# Side-chain changes in an antibody Fv directed at Gordonia enoyl-CoA hydratase

The target was an enoyl-CoA hydratase from Gordonia, or possibly one domain of it: MITAAASALTGAASAQPTEAPRLSAYGDDIWTFGNHANCRGTIHVSAKTDPRQPGRVFVSYRPSAFTGDGPQWSRNPVCTTRAFANWTIPNVYHWSAPISAGPRGGKPVTQVLRTGGGLRAIGFATPAIPQKPVQYTLIVP

The starting binder was an antibody Fv: VH: QVQLQESGPGLVKPSQTLSLTCSFSGFSLTSIWEAVGWIRQPSGKGLEWLAHIYYNGSARYNPSLKSRLTISKDTSKNQVSLKITSVTAADTAVYFCARLLVNQLSFSSWGQGTLVTVSS VL: DIQMTQSTSSLSASVGDRVTITCRASQSIDGELNWYQQKPGKAVKLLIYWANHLQSGVPSRFSGSGSGTDYTLTISSLQQEDFATYFCQQHRNGLWTFGQGTKLEIK

Backbone model:
Amino acid sequence: MITAAASALTGAASAQPTEAPRLSAYGDDIWTFGNHANCRGTIHVSAKTDPRQPGRVFVSYRPSAFTGDGPQWSRNPVCTTRAFANWTIPNVYHWSAPISAGPRGGKPVTQVLRTGGGLRAIGFATPAIPQKPVQYTLIVP
Amino acid sequence: QVQLQESGPGLVKPSQTLSLTCSFSGFSLTSIWEAVGWIRQPSGKGLEWLAHIYYNGSARYNPSLKSRLTISKDTSKNQVSLKITSVTAADTAVYFCARLLVNQLSFSSWGQGTLVTVSS
Amino acid sequence: DIQMTQSTSSLSASVGDRVTITCRASQSIDGELNWYQQKPGKAVKLLIYWANHLQSGVPSRFSGSGSGTDYTLTISSLQQEDFATYFCQQHRNGLWTFGQGTKLEIK
């Protein structure tokens, strides 16, 4: 009974990637505009790692509810952009994925970044100007 | 207001090293989203990307020229330099530097260019 | 290597015309394409990034379209200041290549 209670209280480690400890210089949310009708919103970035899958960062982009202006938005309430991930160590690499969202949010997008192990600085942004990007500093197993 | 200005020797003899400097203002090479690149254009021909350098000194080179190219930066002076070794007449061109916005993957602002002639 | 081909090297048009300039990639580039304008004695100017995004300060008569391997730059009503050479450029694989250019001349 004490052994079973201790196991339940400590919780079993997930077999899946877990949220990576990181420094978040600009928080975890990209604030951005999209493709039409001044549509705008935030994209929540998360970074997970798994010591059993070294050299990889499992990134998720979760768009919030997006809004836009005027009848063009009312007729087509879908805001689209691209999310970029950029890192320069050990090699320079760019990865991008399309993101879409409406008044009730959008489907999360995931990607695996093959960054290699060690200390990494990774930026996350859209092509919009202006925006608020995300920048993480983390140790990748 | 973003401005870039190329500076170079004008005339270089074959087999020598060509050195170019880009001085810029209106931005600094201090964030993960900034890079500066070099593009050249031989007379009457198209544009050829040579190299670009990121805020942290990481660089990318055109593979066809990589063995002859070195790009470097001096962040405190807002300068980026390019060296091309063992030049030939084929290196005669107008040389441009340009700001690369990493979140657009585009050369958003360009200098006016500087002509370099390699005389045999 | 991804080669960019602008099959038309020179194009004649009149002010007010609708002009289309084409660019073909040797393999799919998934919209990773920019358009630039070059005039003699002037700095090169970015017009379009990511196939169809208009750069700030560029007139709305310019637009980009395309997907896969085939991309176009359109000028809906040509103005005197639009006579220039136009280059496409891809960034799909981190090895950046330009098309050969299309010179747009007064008819």

The site combined target strands carrying Arg82, Phe84, Asn86, His94 and Ile122 to Ala125 with loops carrying Thr88, Val92 and Pro127. Heavy-chain CDR-H1 lay against target Gly123 and its neighbours, CDR-H2 met the Thr88 loop, and CDR-H3 reached from Phe84 to Pro127. The light chain contacted target Arg82, Phe84 and Pro127.

All structures and binding outcomes here were computed, and none was measured. Numbering is sequential along each chain, and the parent sequence means the best design going into a round.

## Round 1: heavy-chain R60Y

Heavy-chain R60Y made predicted binding weaker. In CDR-H2, arginine had rested against target Val92 and hydrogen-bonded to its backbone. Tyrosine did both, and heavy-chain Trp33 even added a contact with target Asn86. The change removed a positive charge, but the contacts themselves did not explain the loss.

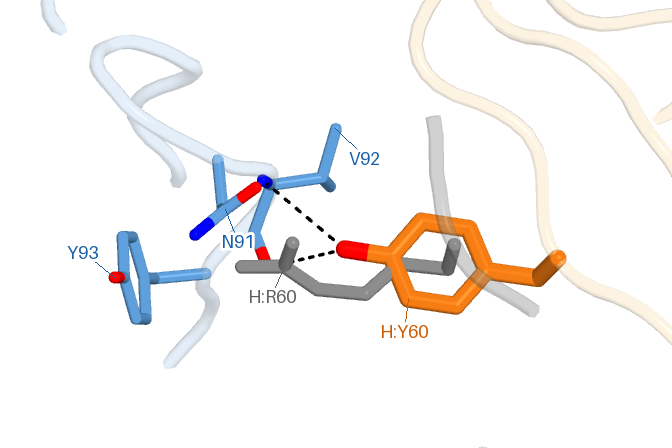
Heavy-chain R60Y, with the old side chain in gray, the new one in orange, and target Asn91, Val92 and Tyr93 in blue. Only one of the repeated predictions is pictured each time, with dashes for its possible hydrogen bonds; only those that persist from model to model count as bonds in the text.

## Round 2: heavy-chain I32L, N56Y and R60Y

Relative to the parent sequence, heavy-chain I32L, N56Y and R60Y were predicted to strongly disfavor complex formation. The isoleucine had packed against target Ile122, Gly123 and Gln135, while the asparagine and arginine had hydrogen-bonded to target Thr88 and Val92. The variant could not be placed reliably, and this round alone could not divide the blame.

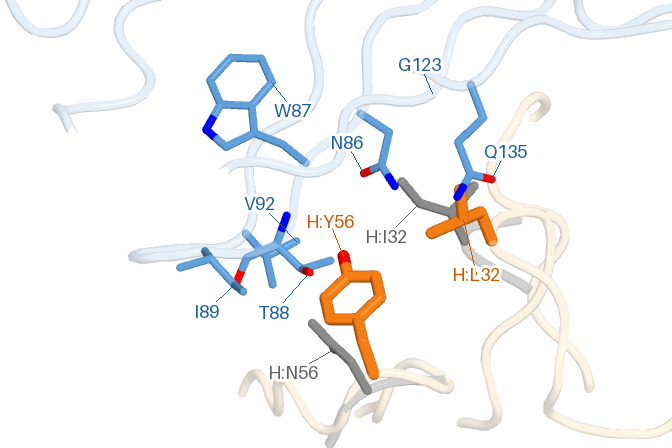
Heavy-chain I32L and N56Y, overlaid on the parent pose near target Asn86, Thr88 and Gln135.

## Round 3: heavy-chain I32L

Our calculations indicated that heavy-chain I32L alone was roughly neutral toward complex formation. Leucine at this CDR-H1 position kept the contact with target Gln135, gave up Ile122 and Gly123, and hydrogen-bonded through its own backbone to target Asn86. This looked like an even trade between similar aliphatic residues, and isoleucine stayed.

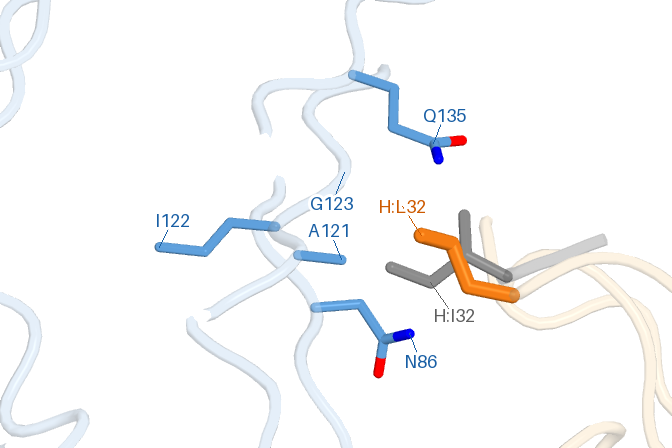
Heavy-chain I32L beside target Asn86, Ile122, Gly123 and Gln135.

## Round 4: heavy-chain N56Y

Heavy-chain N56Y made computed binding much weaker. Asparagine had offered target Thr88 a hydrogen bond from a short, polar side chain; with tyrosine, no dependable pose emerged. A bulky ring probably fitted poorly against this loop, and this change alone could have accounted for the loss in round 2.

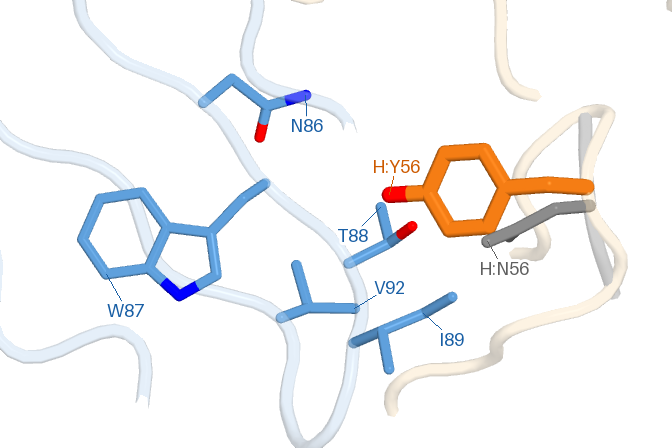
Heavy-chain N56Y, superimposed on the parent pose beside target Trp87, Thr88 and Ile89.

## Round 5: light-chain G31D

Compared with the parent sequence, light-chain G31D seemed to strongly favor complex formation in the model. The CDR-L1 glycine had made no consistent target contact. Aspartate only grazed target Arg82, while heavy-chain Val102 gained packing against target Phe84.

So slight a direct contact hardly explained so large a gain. Light-chain Asp30 already formed a salt bridge with target Arg82, however, and a second carboxylate could attract that arginine from a distance. Replacing glycine may also have steadied the loop. The change was carried forward.

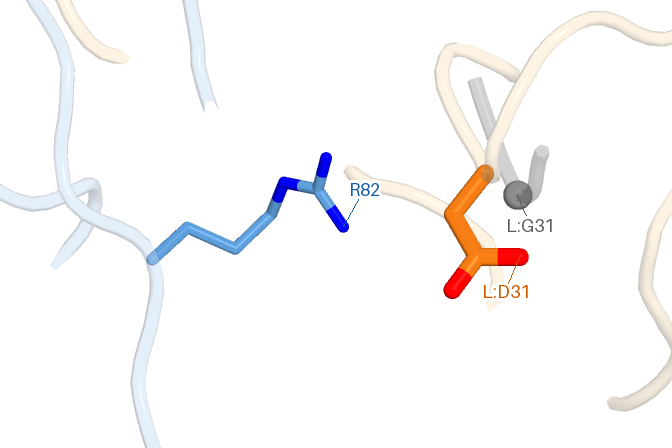
Light-chain G31D and target Arg82.

## Round 6: heavy-chain N103T and L105F, light-chain E32R

The calculations indicated that heavy-chain N103T and L105F with light-chain E32R strongly disfavored complex formation. In CDR-H3, the asparagine had touched target Phe84 and bonded to the Thr126 backbone, and the leucine had lain against target Phe84 and His94. The light-chain glutamate had hydrogen-bonded to that same histidine. The variant's placement was uncertain. Crowding and charge reversal were both plausible causes, but neither was isolated.

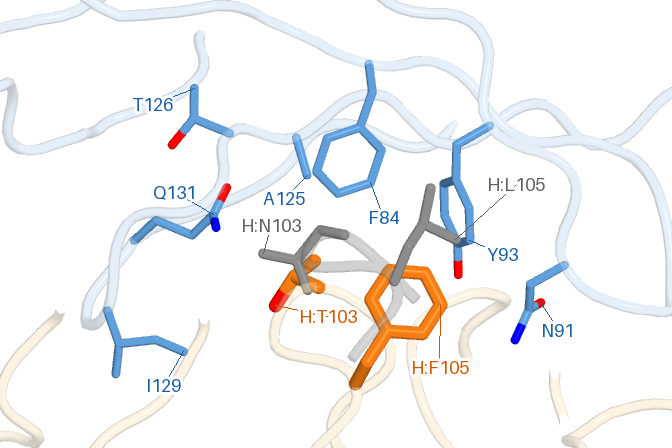
Heavy-chain N103T and L105F with target Phe84, Tyr93 and Thr126.

## Round 7: heavy-chain W33Y

Heavy-chain W33Y made predicted binding far weaker. The CDR-H1 tryptophan had covered target Phe84, Gly123, Phe124, Ala125 and Pro133. Tyrosine still packed against target Gly123, Ala125 and Pro133, and it hydrogen-bonded to the backbone of Phe124 and Val134. Burying a hydroxyl means stripping away its water, and on this largely nonpolar patch the new bonds may not have repaid that cost.

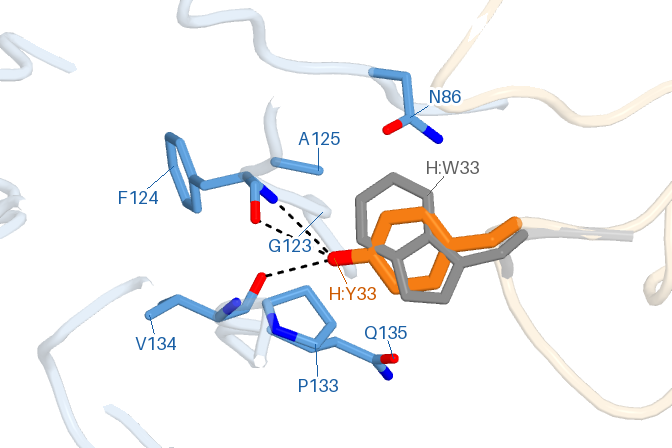
Heavy-chain W33Y among target Gly123, Phe124, Ala125, Pro133 and Val134.

## Round 8: light-chain W50M

Relative to the parent sequence, light-chain W50M was predicted to disfavor the complex by a wide margin. The CDR-L2 tryptophan had spanned target Arg82, Phe84, Ser96 and Pro127, whereas methionine reached only target Trp95 and Pro127. Heavy-chain Ile32, Arg60 and Asn103 also lost packing contacts. Letting go of target Phe84 may have helped loosen the wider interface.

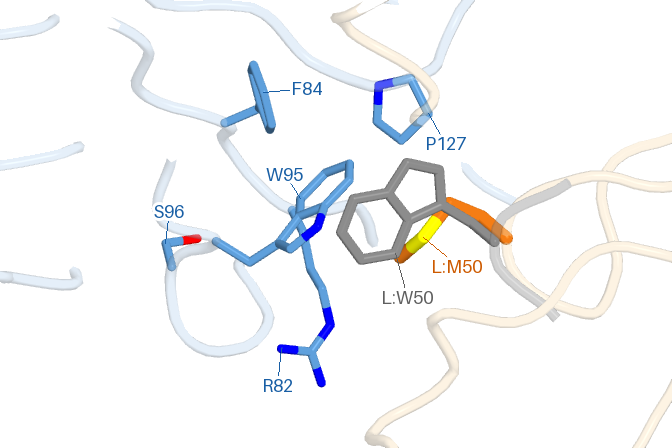
Light-chain W50M near target Arg82, Phe84, Trp95 and Pro127.

## Round 9: heavy-chain L105S, light-chain D30Y and W50L

By our calculations, heavy-chain L105S with light-chain D30Y and W50L was about neutral toward complex formation. Serine only brushed target Phe84 and His94, where leucine had packed. Tyrosine replaced the salt bridge to target Arg82 with a hydrogen bond from its own backbone. Light-chain Leu50 covered less than tryptophan but, unlike methionine, held both target Phe84 and Pro127.

Elsewhere, heavy-chain Ile32 exchanged target Gln135 for Asn86 and Gly123, and heavy-chain Trp33 and Val102 lost some packing. Gains and losses may have cancelled, and none of these changes was kept.

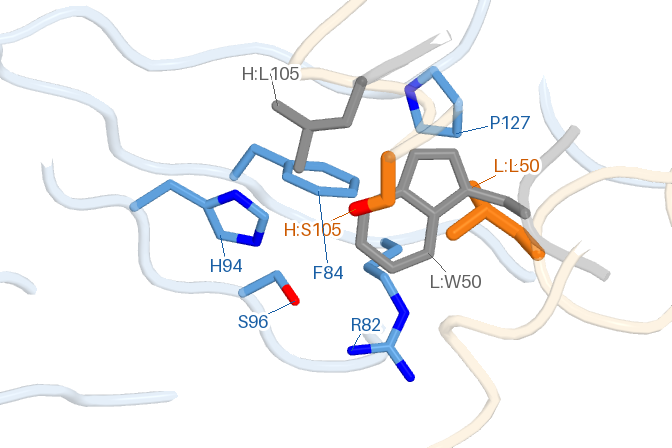
Light-chain W50L and heavy-chain L105S with target Arg82, Phe84, His94 and Pro127.

## Round 10: heavy-chain W33F, Y54S and Q104F

Together, heavy-chain W33F, Y54S and Q104F made modelled binding much weaker. The tryptophan had occupied the patch around target Phe124, and the tyrosine had leaned on target Thr88 and Val92. The glutamine had touched target Pro127 and Ile129 and bonded to the proline's backbone. With every heavy-chain CDR altered and no trustworthy pose, the loss could not be assigned to any one change.

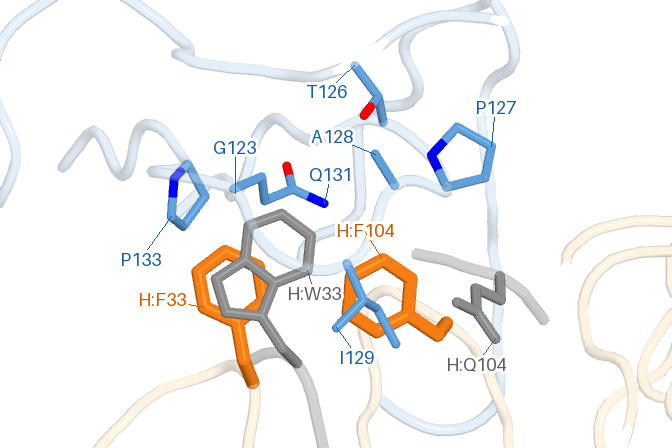
Heavy-chain W33F and Q104F with target Gly123, Pro127, Ile129 and Pro133.

## Round 11: heavy-chain N56L

Against the parent sequence, heavy-chain N56L seemed to strongly disfavor the modelled complex. As with tyrosine, the binder found no reliable placement. Leucine is close to asparagine in size, but its side chain cannot hydrogen-bond to target Thr88. Taken together, the two substitutions suggested that this position needed to be both compact and polar.

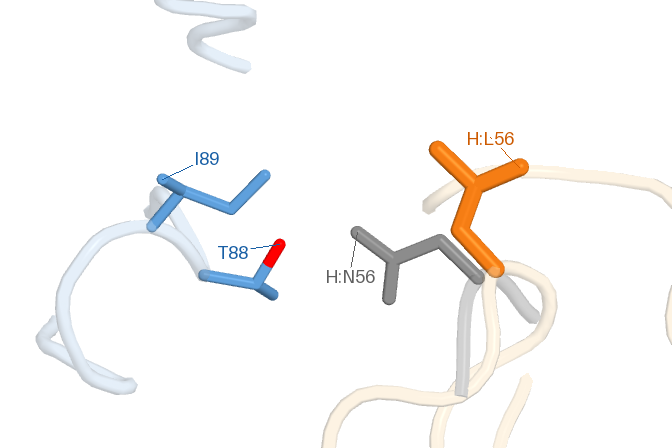
Heavy-chain N56L, laid over the parent pose beside target Thr88 and Ile89.

## Round 12: light-chain N52S

Our calculations indicated that light-chain N52S disfavored complex formation. Neither residue at this CDR-L2 position touched the target consistently, and the only difference was added packing between heavy-chain Ile32 and target Asn86. The contacts left this result unexplained.

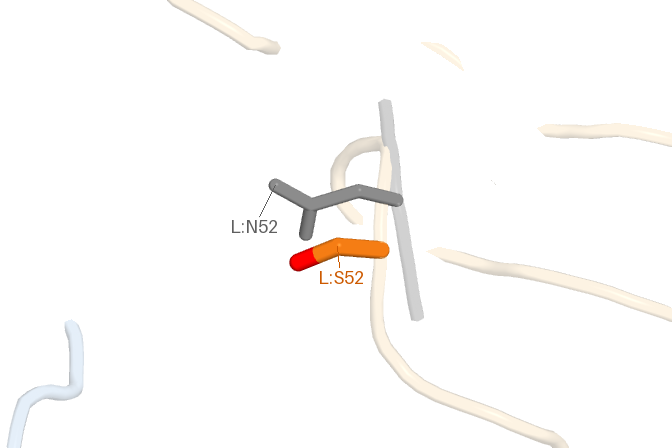
Light-chain N52S, with no target residue near enough to show.

## Round 13: heavy-chain I32W and Y54L, light-chain H91S

Heavy-chain I32W and Y54L with light-chain H91S made predicted binding weaker. The Fv adopted a different pose. Tryptophan met target Phe84, Ala125 and Gln131 in place of Ile122 and Gln135, and leucine met target Asn91 in place of Thr88 and Val92. Serine lost the histidine's glancing contact with target His94. The larger CDR-H1 side chain may have forced the shift, although it was not tested alone.

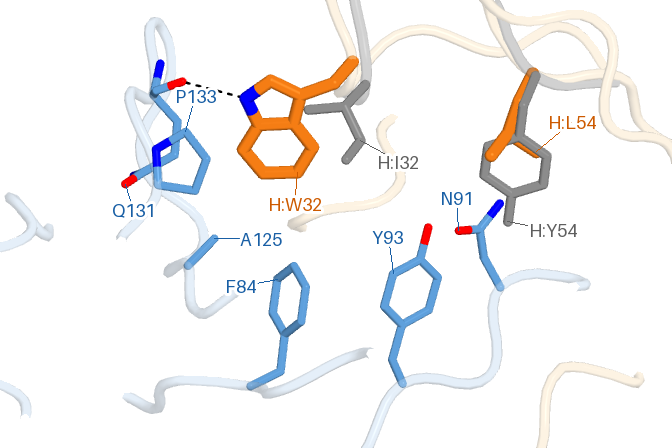
Heavy-chain I32W and Y54L near target Phe84, Asn91, Ala125 and Gln131, with the parent binder overlaid on the new pose.

## Round 14: heavy-chain L101V

Relative to the parent sequence, heavy-chain L101V was predicted to favor complex formation. Leucine had only skimmed target Ile129, and valine made no lasting target contact, so direct packing did not explain the gain. The shorter, beta-branched residue may have helped shape CDR-H3. It joined light-chain G31D in the parent sequence.

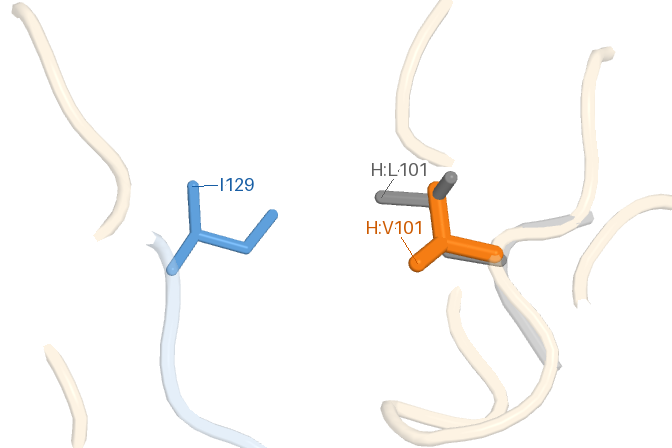
Heavy-chain L101V and target Ile129.

## Round 15: heavy-chain W33F, light-chain H91S and L95H

The calculations indicated that heavy-chain W33F with light-chain H91S and L95H favored complex formation. Phenylalanine kept target Gly123, Phe124, Ala125 and Pro133 and exchanged Phe84 for Val134. Before and after, light-chain position 91 only grazed target His94, and light-chain position 95 had no regular partner. Heavy-chain Ile32 gained packing against target Ala121 and bonded through its backbone to target Asn86 and Gln135, while heavy-chain Gln104 released target Pro127.

A ring without tyrosine's hydroxyl plausibly suited the nonpolar patch. Still, heavy-chain W33F and light-chain H91S had each appeared in a losing combination, and no single change could take the credit. All three were carried forward.

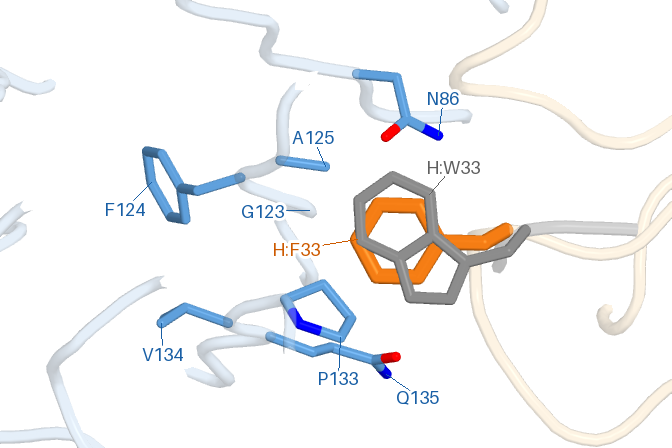
Heavy-chain W33F among target Gly123, Phe124, Ala125, Pro133 and Val134.

## Round 16: heavy-chain N103A

Heavy-chain N103A left predicted binding about the same. Alanine retained target Phe84 but lost Ala125 and the hydrogen bond to the Thr126 backbone. Heavy-chain Gln104 regained target Pro127 as light-chain Tyr49 lost it, and light-chain Trp50 added target Ser96. The asparagine's bond appeared dispensable, perhaps because its neighbours adjusted. The parent sequence was retained.

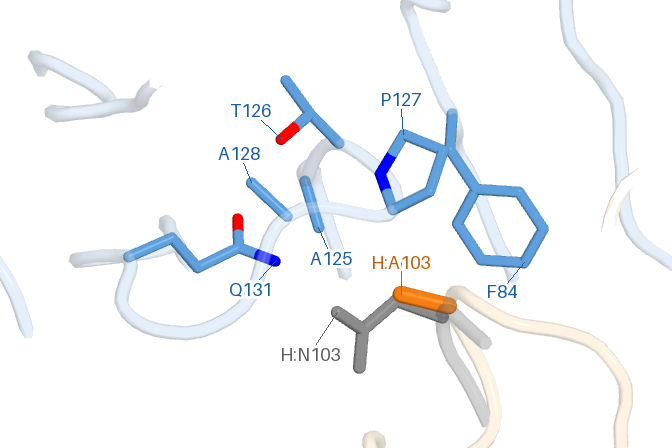
Heavy-chain N103A beside target Phe84, Ala125, Thr126 and Pro127.

## The best design and what the target favored

The best design came from round 15 and was predicted to bind far better than the start. It carried heavy-chain W33F and L101V with light-chain G31D, H91S and L95H, and its interface was modelled with confidence.

Its sequence was: VH: QVQLQESGPGLVKPSQTLSLTCSFSGFSLTSIFEAVGWIRQPSGKGLEWLAHIYYNGSARYNPSLKSRLTISKDTSKNQVSLKITSVTAADTAVYFCARLVVNQLSFSSWGQGTLVTVSS VL: DIQMTQSTSSLSASVGDRVTITCRASQSIDDELNWYQQKPGKAVKLLIYWANHLQSGVPSRFSGSGSGTDYTLTISSLQQEDFATYFCQQSRNGHWTFGQGTKLEIK

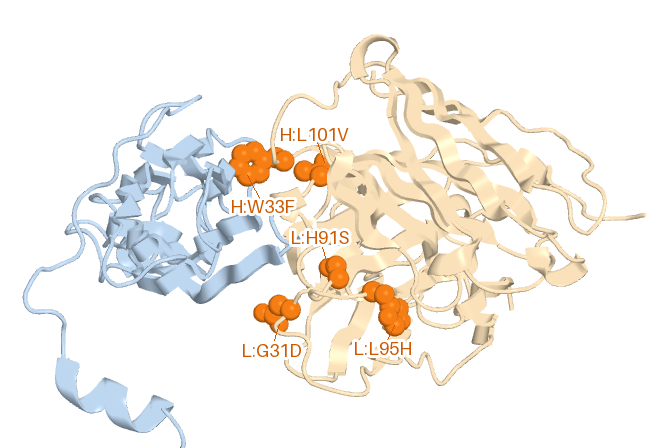
The final complex, with the target in pale blue, the binder in pale orange and the side chains that differ from the start as orange spheres.

In CDR-H1, the predictions favored an aliphatic residue at heavy-chain position 32 and a hydroxyl-free aromatic ring at 33, facing the target surface around Gly123 and Pro133. At the target's Thr88 loop they favored compact, polar heavy-chain Asn56, flanked by heavy-chain Tyr54, Ser58 and Arg60.

Target Phe84 was covered by CDR-H3 and light-chain Trp50, a position that seemed to need a hydrophobic side chain reaching both target Phe84 and Pro127. Valine was preferred at heavy-chain position 101, and alanine was tolerated at 103. Near target Arg82 and His94, the predictions favored an acidic CDR-L1, most clearly light-chain Asp31.

The single changes to avoid, according to the predictions, were tyrosine or leucine at heavy-chain position 56, tyrosine at heavy-chain 33 or 60, methionine at light-chain 50 and serine at light-chain 52.